Antibody changes at a loop-rich surface of bacterial serine acetyltransferase

The starting design was an antibody Fv modelled against a patch of bacterial serine acetyltransferase made almost entirely of loops.

Target: MISKLLSLYYHRYSRKYLIELEPETRIGAGIHFPHNGPIVINPKTKIGENCIIHPCVLLGGDRKTGAPVIGNNVFIGHGCKLIGKVVIGDYVFIAPGAIVTKDVYSDYIIGAGINNIIRTTGGRQEVERYSIKL

Starting design: VH: QVQLKESGPGLVAPSQSLSITCTVSGLSLTDADVNWVRQPPGKGLEWLGMIQRDGNTLYNSTLKSRLSISKDNSKSQIFLKMNSLQTIDDARYYCVRDKRLGYYFEYWGQGTLVTVSA VL: QAVVTQESALTTSPGETVTLTCRSSTGAVTNSHFANWVQEKPDHLFTGLIGATDDRLPGVPARFSGSLIGDKAALTITGAQTEDEAIYFCALRYNEENVFGGGTKLTVL

Predicted structure:
Amino acid sequence: MISKLLSLYYHRYSRKYLIELEPETRIGAGIHFPHNGPIVINPKTKIGENCIIHPCVLLGGDRKTGAPVIGNNVFIGHGCKLIGKVVIGDYVFIAPGAIVTKDVYSDYIIGAGINNIIRTTGGRQEVERYSIKL
Amino acid sequence: QVQLKESGPGLVAPSQSLSITCTVSGLSLTDADVNWVRQPPGKGLEWLGMIQRDGNTLYNSTLKSRLSISKDNSKSQIFLKMNSLQTIDDARYYCVRDKRLGYYFEYWGQGTLVTVSA
Amino acid sequence: QAVVTQESALTTSPGETVTLTCRSSTGAVTNSHFANWVQEKPDHLFTGLIGATDDRLPGVPARFSGSLIGDKAALTITGAQTEDEAIYFCALRYNEENVFGGGTKLTVL
């Protein structure tokens, strides 16, 4: 009874702000949504601490293959799609418009386009440029 | 089916170098990350380092001055080199296939015993 | 340097549910530590069970599950079997390094 009522409030709130995030989704502390807009997160997704997620982001998967596993301090730019059971390391910068279907190591910079590795270092510096309250 | 097999010297004199080869079958090293882990006699496990599918290496910071990990994708072999061995380096050394980024220690080799003796 | 702590030994019986824990010296264990669970059987036969906190690896029986309980990572065996008698190691990720616990010897009587 109580969990059903809580779920109803959660769904009403999430639709108001266009964020689809089920209550059972495992999200680390300090997640930051800098702008309003549609964000869809598969409930099996794991997200570490201090991640930044811009609007028009899809963290998608399926129940049979799994959902994204995202490390700490990851920046996910506007319009990004992380699809399937992909593993993202720490301090990864994912530029707006990226489509990620393959694993990404810590400190990588991913550019727009499909699995577009721009740099294999410097992700920490890029992510920290967008961090608040250091 | 994925298999990993370690091949090493068995016995190494103090202050000498250790070289161990991990031979992998059933997958391409361009699609795999591989870790090195050791277990001293009667003790727990210690992670030594890894080589990623793109060739980048990561090392246990307490050991990194003595470690070198490399691979040959065409031979499906990963190499561990450790310098300046002492008796504290007695252990069974394992290569471990890592499904993803050091987050999954999936397939383990049989391990190869290394003994450092005078 | 982080220290990962596990129970040294636990005893259970066939059919019982048992939970092994994995504690970090740096604070609470979270998904950011991507806890792994590995089983060691004689002679030095290692098998991965769980990665990334709760992802069961292929071929691992459904009675094994991973979770976070309080400030610790946990491996739960629901309906333990005699063949589950083994040593169980957890590993926690810190930055780009992995640290193993000392292992828990599980006895099934």

Binder residues carry H: (heavy chain) or L: (light chain), and unprefixed residues are the target's. Numbering is sequential along each chain rather than by an antibody scheme. All structures and effects on binding were computed, not measured.

H:Asp33, H:Gln52 and H:Arg53 surrounded Tyr105, while CDR-H3 lay across Val87, with H:Arg100 salt-bridged to Asp103. On the light side, L:Asp54 paired with Lys46, L:Asp55 with Lys46 and Lys85, and L:Arg93 with Asp90.

Candidate 1. H:Asn56→Lys + L:Ser32→Tyr came out as a predicted loss for complex formation. H:Asn56 had only grazed Tyr108 and Thr120, and L:Ser32 had grazed Glu49 and Asn72. Larger side chains may not have fitted at these edges, but the variant had no reliable pose to check.

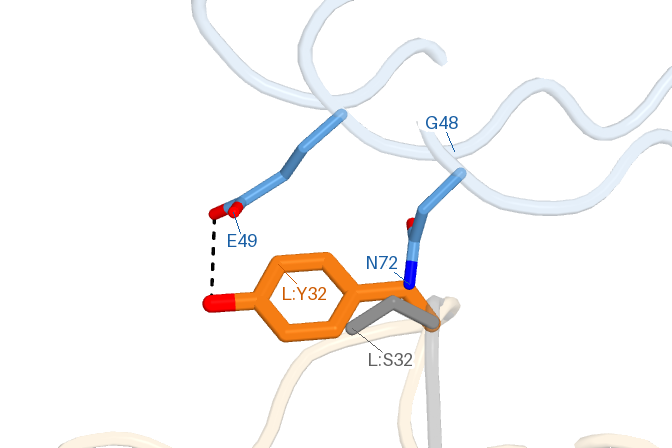
L:Ser32→Tyr beside Gly48, Glu49 and Asn72, with the old side chain gray, the new one orange and target residues blue. Each close-up shows one of several predicted models, with close polar atoms joined by dashes; the text counts only contacts that most of the models share.

Candidate 2. With H:Asp33→Tyr + L:Ser32→Asn, the complex was expected to form less readily. H:Asp33 had hydrogen-bonded to Tyr105 and rested against it. Again no dependable pose emerged, so crowding by either larger residue was only a guess.

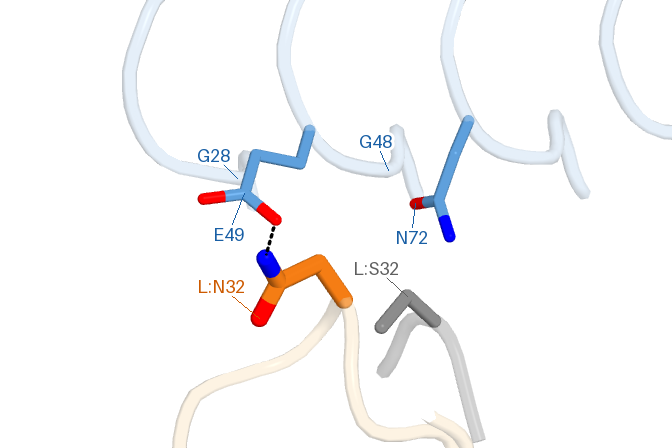
L:Ser32→Asn with Gly28, Gly48, Glu49 and Asn72.

Candidate 3. Here H:Gln52→Leu + H:Arg100→Tyr lowered predicted binding. H:Gln52 had leaned on Tyr105, while H:Arg100 had bonded to the Lys85 backbone and paired with Asp103. Tyrosine cannot supply that positive charge, a plausible cost, though the new placement was too uncertain to interpret.

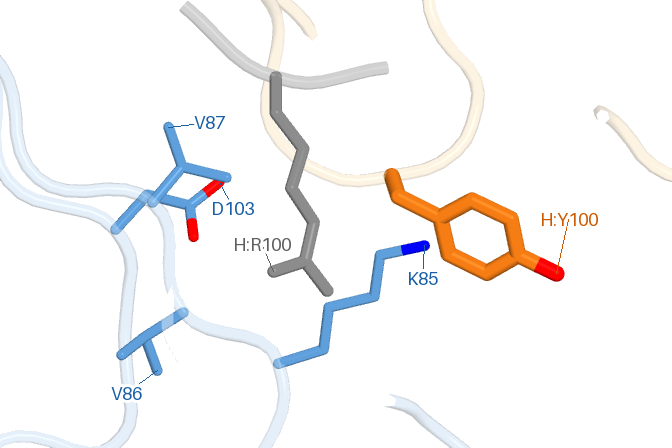
H:Arg100→Tyr laid onto the earlier design's pose, near Lys85, Val87 and Asp103.

Candidate 4. H:Arg53→Val + L:Asn31→Ile was predicted to leave the binder far better able to bind. H:Val53 gave up arginine's hydrogen bond to Tyr105 but still sat against it. Where L:Asn31 had met only Arg26, L:Ile31 also reached Ile27 and Lys46, probably because a hydrocarbon side chain suits the nonpolar stems of arginine and lysine. L:Phe34 also picked up Gly48, and L:Glu96 met Asp90. The pair became the working design.

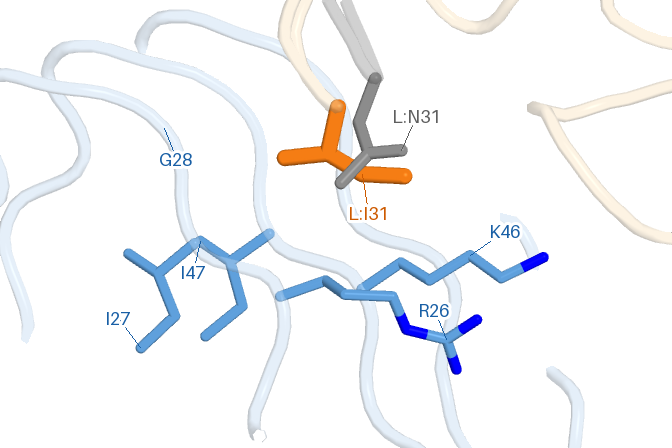
L:Asn31→Ile among Arg26, Ile27 and Lys46.

Candidate 5. For H:Asp33→Phe + L:Ala52→Asp, the computed consequence was a large loss. L:Ala52 had hydrogen-bonded to Lys46 through its backbone, and H:Asp33 had engaged Tyr105. No trustworthy pose resulted. The ring may have been too big, or another acid near L:Asp54 and L:Asp55 may have been unwelcome.

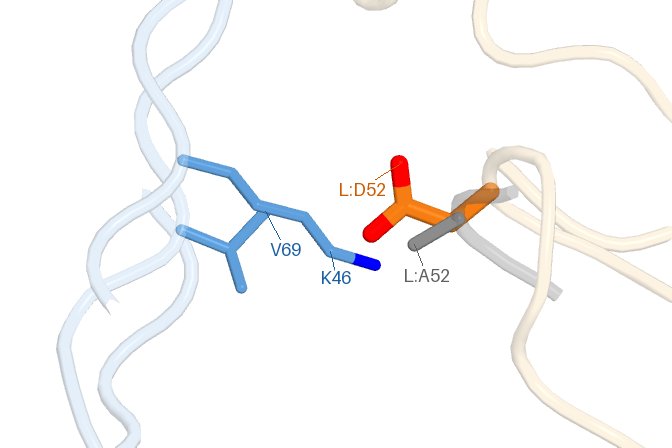
L:Ala52→Asp next to Lys46 and Val69.

Candidate 6. Given H:Asp54→Tyr + L:Phe34→Asp, the complex was predicted to form much less readily. H:Asp54 had hydrogen-bonded to Tyr108, and L:Phe34 had covered Gly48, Val69 and Gly71. Glycines let a flat ring approach the backbone, whereas aspartate is costly to bury. That could explain the drop, but the pose was unresolved and both changes remained suspect.

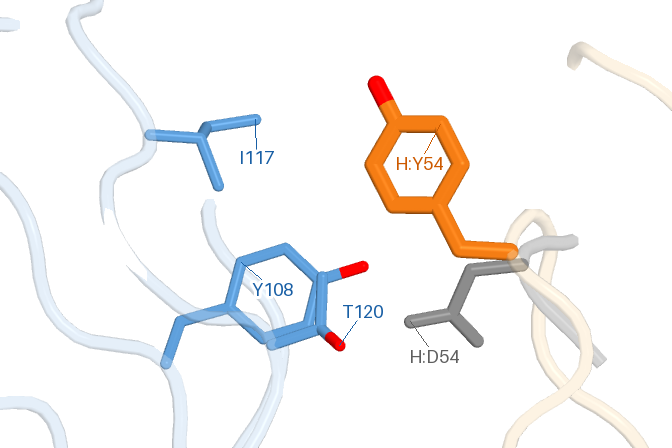
H:Asp54→Tyr near Tyr108, Ile117 and Thr120.

Candidate 7. H:Leu101→Ile + L:Glu96→Gln raised predicted binding. H:Ile101 kept leucine's contacts with Val87, Val104 and Tyr105, and touched Asp103 instead of Ile88. L:Gln96 stayed against Asp90 but lost the salt bridge that glutamate had made with Arg124 in the working design. Removing a negative charge beside Asp90 may have outweighed that loss. Both changes were carried forward.

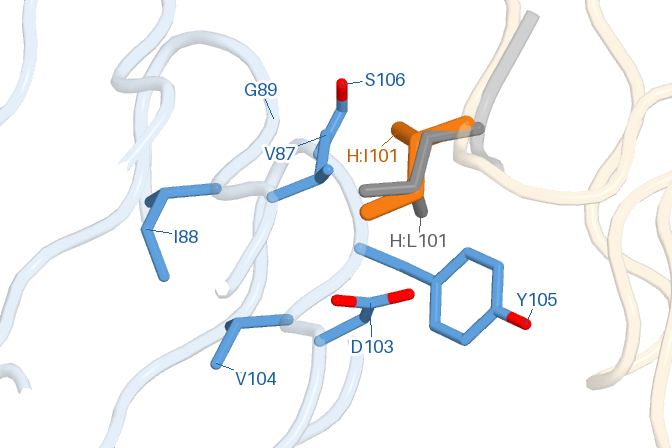
H:Leu101→Ile with Val87, Ile88, Asp103, Val104 and Tyr105.

Candidate 8. The H:Ile101→Ala variant was expected to be better able to bind. Alanine kept only the Val87 contact, yet H:Gln52 gained a hydrogen bond to the Ser106 backbone, H:Asp54 reached Thr120, and H:Tyr103 reached Gly71. As a lone change it earned the credit, and it was kept. The likely lesson was that bulk at H:101 had held neighbouring residues away from the target.

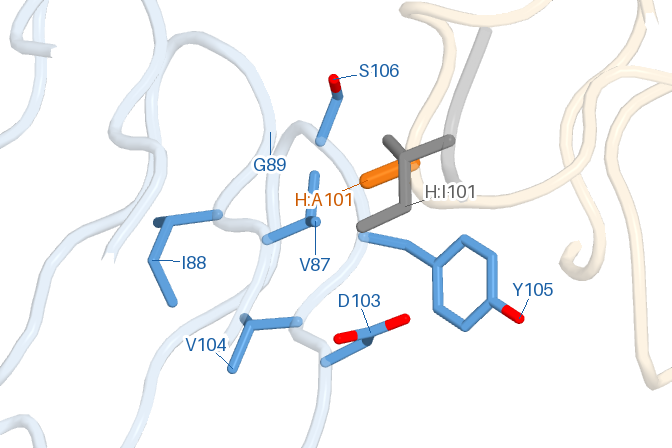
H:Ile101→Ala facing Val87, Asp103, Val104 and Tyr105.

Candidate 9. H:Val53→Trp + H:Asn56→Ser amounted to a large predicted loss. H:Trp53 still touched Tyr105 and added packing and a hydrogen bond with Tyr108, while H:Ser56 lost asparagine's faint contact around Thr120. L:Ser32 gained a bond to Glu49, but the contacts won in candidate 8 all vanished. The big ring may have propped the heavy chain away.

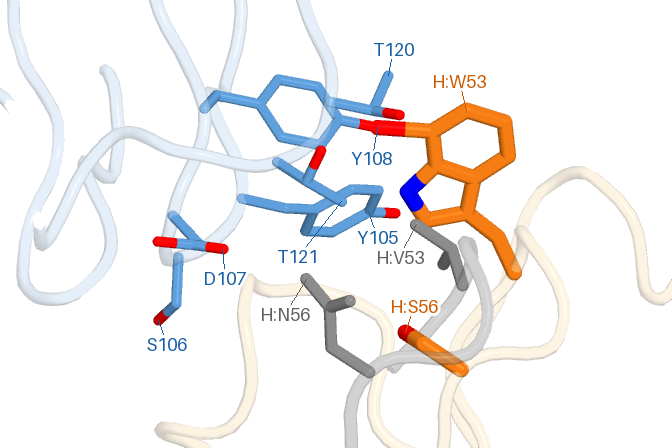
H:Val53→Trp + H:Asn56→Ser with Tyr105, Asp107, Tyr108, Thr120 and Thr121.

Candidate 10. Carrying H:Arg100→Tyr + L:Asn95→Arg, the binder was predicted to form its complex much less readily. H:Tyr100 still touched Val87 and hydrogen-bonded to Asp103, but the salt bridge and the Lys85 backbone bond were gone. Contacts with Ser106, Thr120 and Gly89 also lapsed. L:95 merely shifted from brushing Tyr91 to brushing Asn72. Together with candidate 3, this pointed toward the arginine at H:100 mattering, without isolating it.

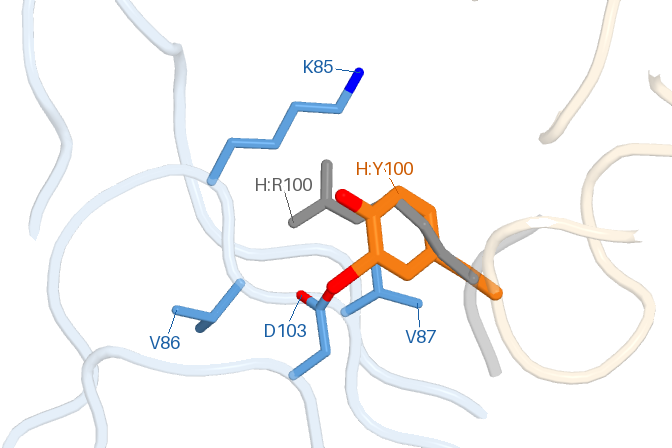
H:Arg100→Tyr against Lys85, Val87 and Asp103.

Candidate 11. Here L:Ser32→Asn + L:Ala52→Leu sharply lowered predicted binding. By now L:Ser32 nestled against Gly48 and Glu49, with its backbone bonded to Asn72, and L:Ala52 retained its backbone bond to Lys46. The variant could not be placed with confidence. Such close backbone approaches probably left little room for larger side chains.

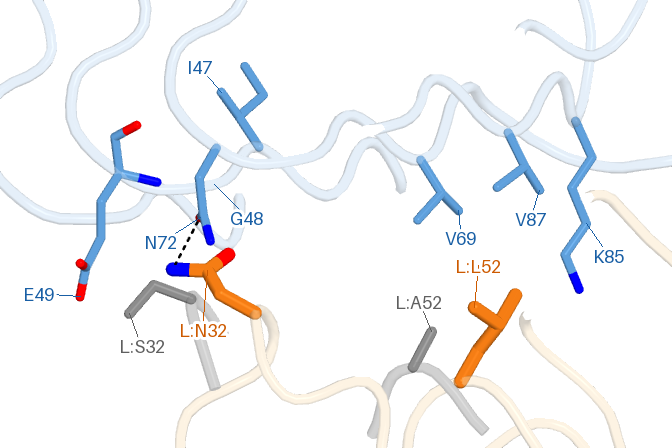
L:Ser32→Asn + L:Ala52→Leu near Gly48, Glu49, Val69, Asn72 and Lys85.

Candidate 12. H:Asp33→Ser + H:Tyr103→Phe left the binder better able to bind, by prediction. H:Asp33 had been resting on Tyr105 without its original hydrogen bond, and serine only skimmed that residue. H:Phe103 kept the ring contacts with Gly71, Val87 and Gly89 while losing tyrosine's hydrogen bonds to Asp90. The contacts alone did not explain the gain, though burying fewer polar groups might. This became the working design.

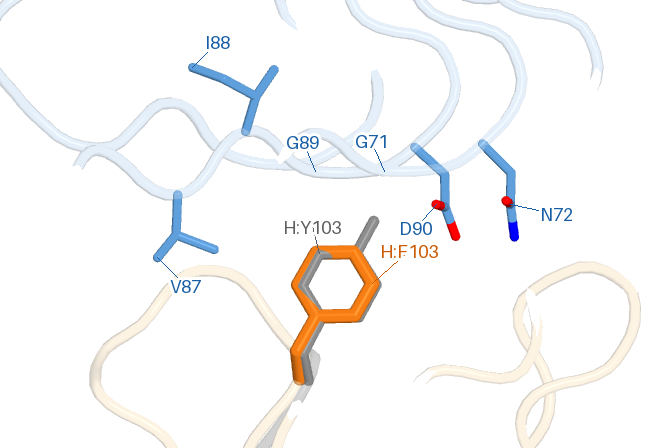
H:Tyr103→Phe over Gly71, Val87, Gly89 and Asp90.

Candidate 13. The computed result of H:Val53→Arg + L:Ile31→Asn was a loss. This reversal of candidate 4 restored the hydrogen bond to Tyr105, and L:Asn31 bonded to the Arg26 backbone. Further polar contacts appeared, but the Ile27 contact and the L:Ser32 bond to Asn72 disappeared. The hydrophobic pair was again preferred, perhaps because polar groups must shed water before they can bond.

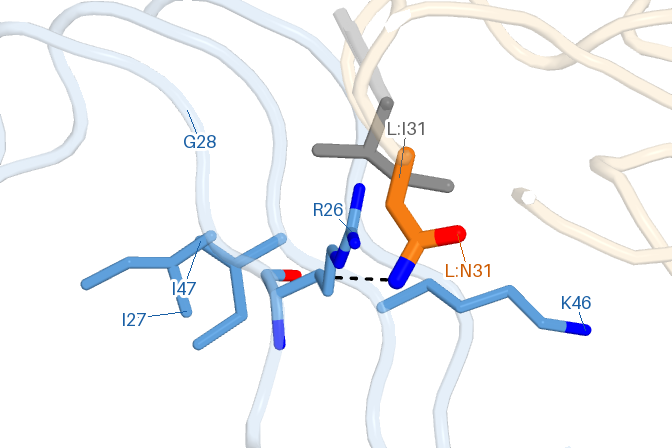
L:Ile31→Asn among Arg26, Ile27 and Lys46.

Candidate 14. After H:Ser33→Tyr + L:Gln96→Arg, the complex was expected to form less readily. H:Tyr33 pressed more fully on Tyr105, but H:Gln52 no longer leaned on Ser106. L:Arg96 kept Asp90, lost Tyr91 and brought its positive charge close to Arg124. Repulsion, crowding or both could have been responsible.

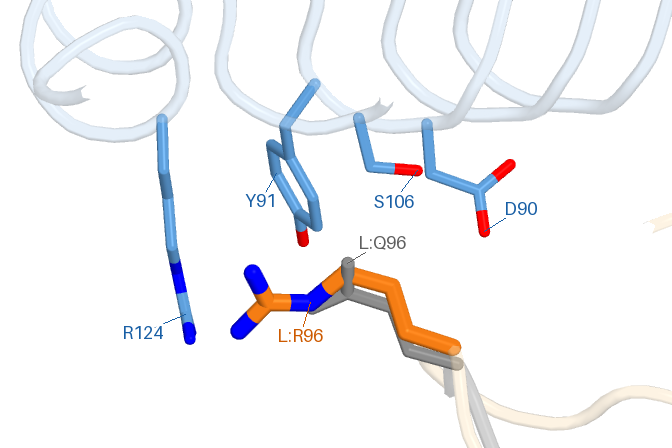
L:Gln96→Arg with Asp90, Tyr91 and Arg124.

Candidate 15. H:Gln52→Trp + L:Gln96→Ile lowered predicted binding. H:Trp52 lay against Tyr105 and Ser106 but lacked glutamine's hydrogen bond to the Ser106 backbone. L:Ile96 preserved the Asp90 and Tyr91 contacts, and L:Asn95 gained a bond to Asn73. The missing backbone bond may have hurt, as may a nonpolar group beside Asp90.

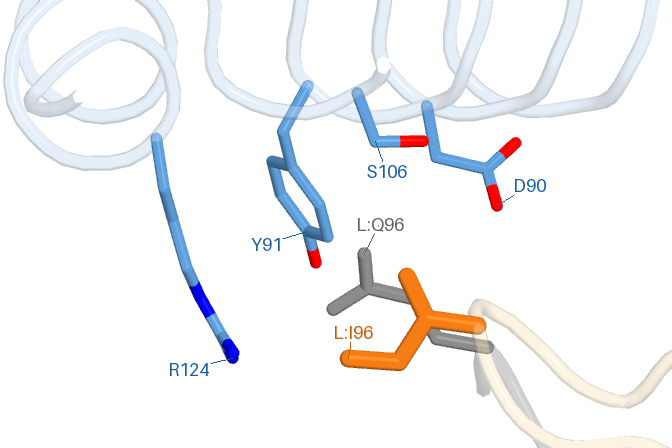
L:Gln96→Ile with Asp90, Tyr91 and Arg124.

The best design overall was candidate 12, with a confidently modelled interface and far better predicted binding than the start. It carried H:Asp33→Ser + H:Arg53→Val + H:Leu101→Ala + H:Tyr103→Phe + L:Asn31→Ile + L:Glu96→Gln.

Final design: VH: QVQLKESGPGLVAPSQSLSITCTVSGLSLTDASVNWVRQPPGKGLEWLGMIQVDGNTLYNSTLKSRLSISKDNSKSQIFLKMNSLQTIDDARYYCVRDKRAGFYFEYWGQGTLVTVSA VL: QAVVTQESALTTSPGETVTLTCRSSTGAVTISHFANWVQEKPDHLFTGLIGATDDRLPGVPARFSGSLIGDKAALTITGAQTEDEAIYFCALRYNQENVFGGGTKLTVL

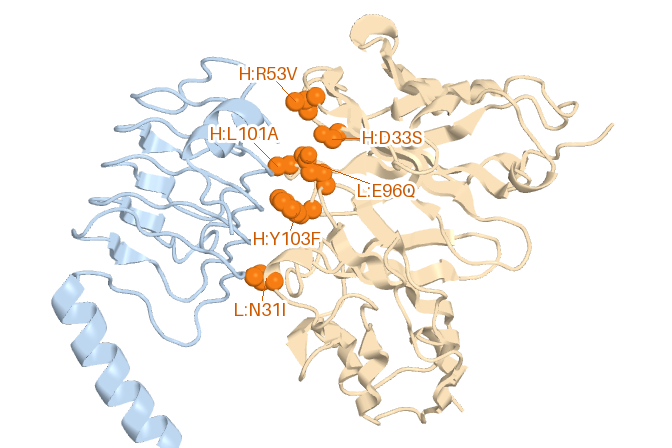
The whole final complex, with the target pale blue, the binder pale orange and side chains that differ from the start as orange spheres.

The predictions favored a close-fitting binder with well-placed charges: H:Arg100 at Asp103, L:Arg93 at Asp90, and L:Asp54 and L:Asp55 at the Lys46/Lys85 patch, although those light-chain charges were never varied. They favored flat rings at H:103 and L:34 over the surface around Gly71, and branched hydrophobics at H:53 against Tyr105 and at L:31 against Arg26, Ile27 and Lys46. Glutamine suited H:52, where it bonded to the Ser106 backbone, and L:96, where it stayed neutral between Asp90 and Arg124. Small residues suited H:101 over Val87, along with H:33, L:32 and L:52.

The things to avoid, by these predictions, were big aromatics crowded around Tyr105, larger residues at close backbone contacts, positive charge near Arg124, and loss of H:Arg100 or L:Phe34. Only the H:101 preference was isolated by a single change, so the rest were inferences from pairs or from the modelled contacts.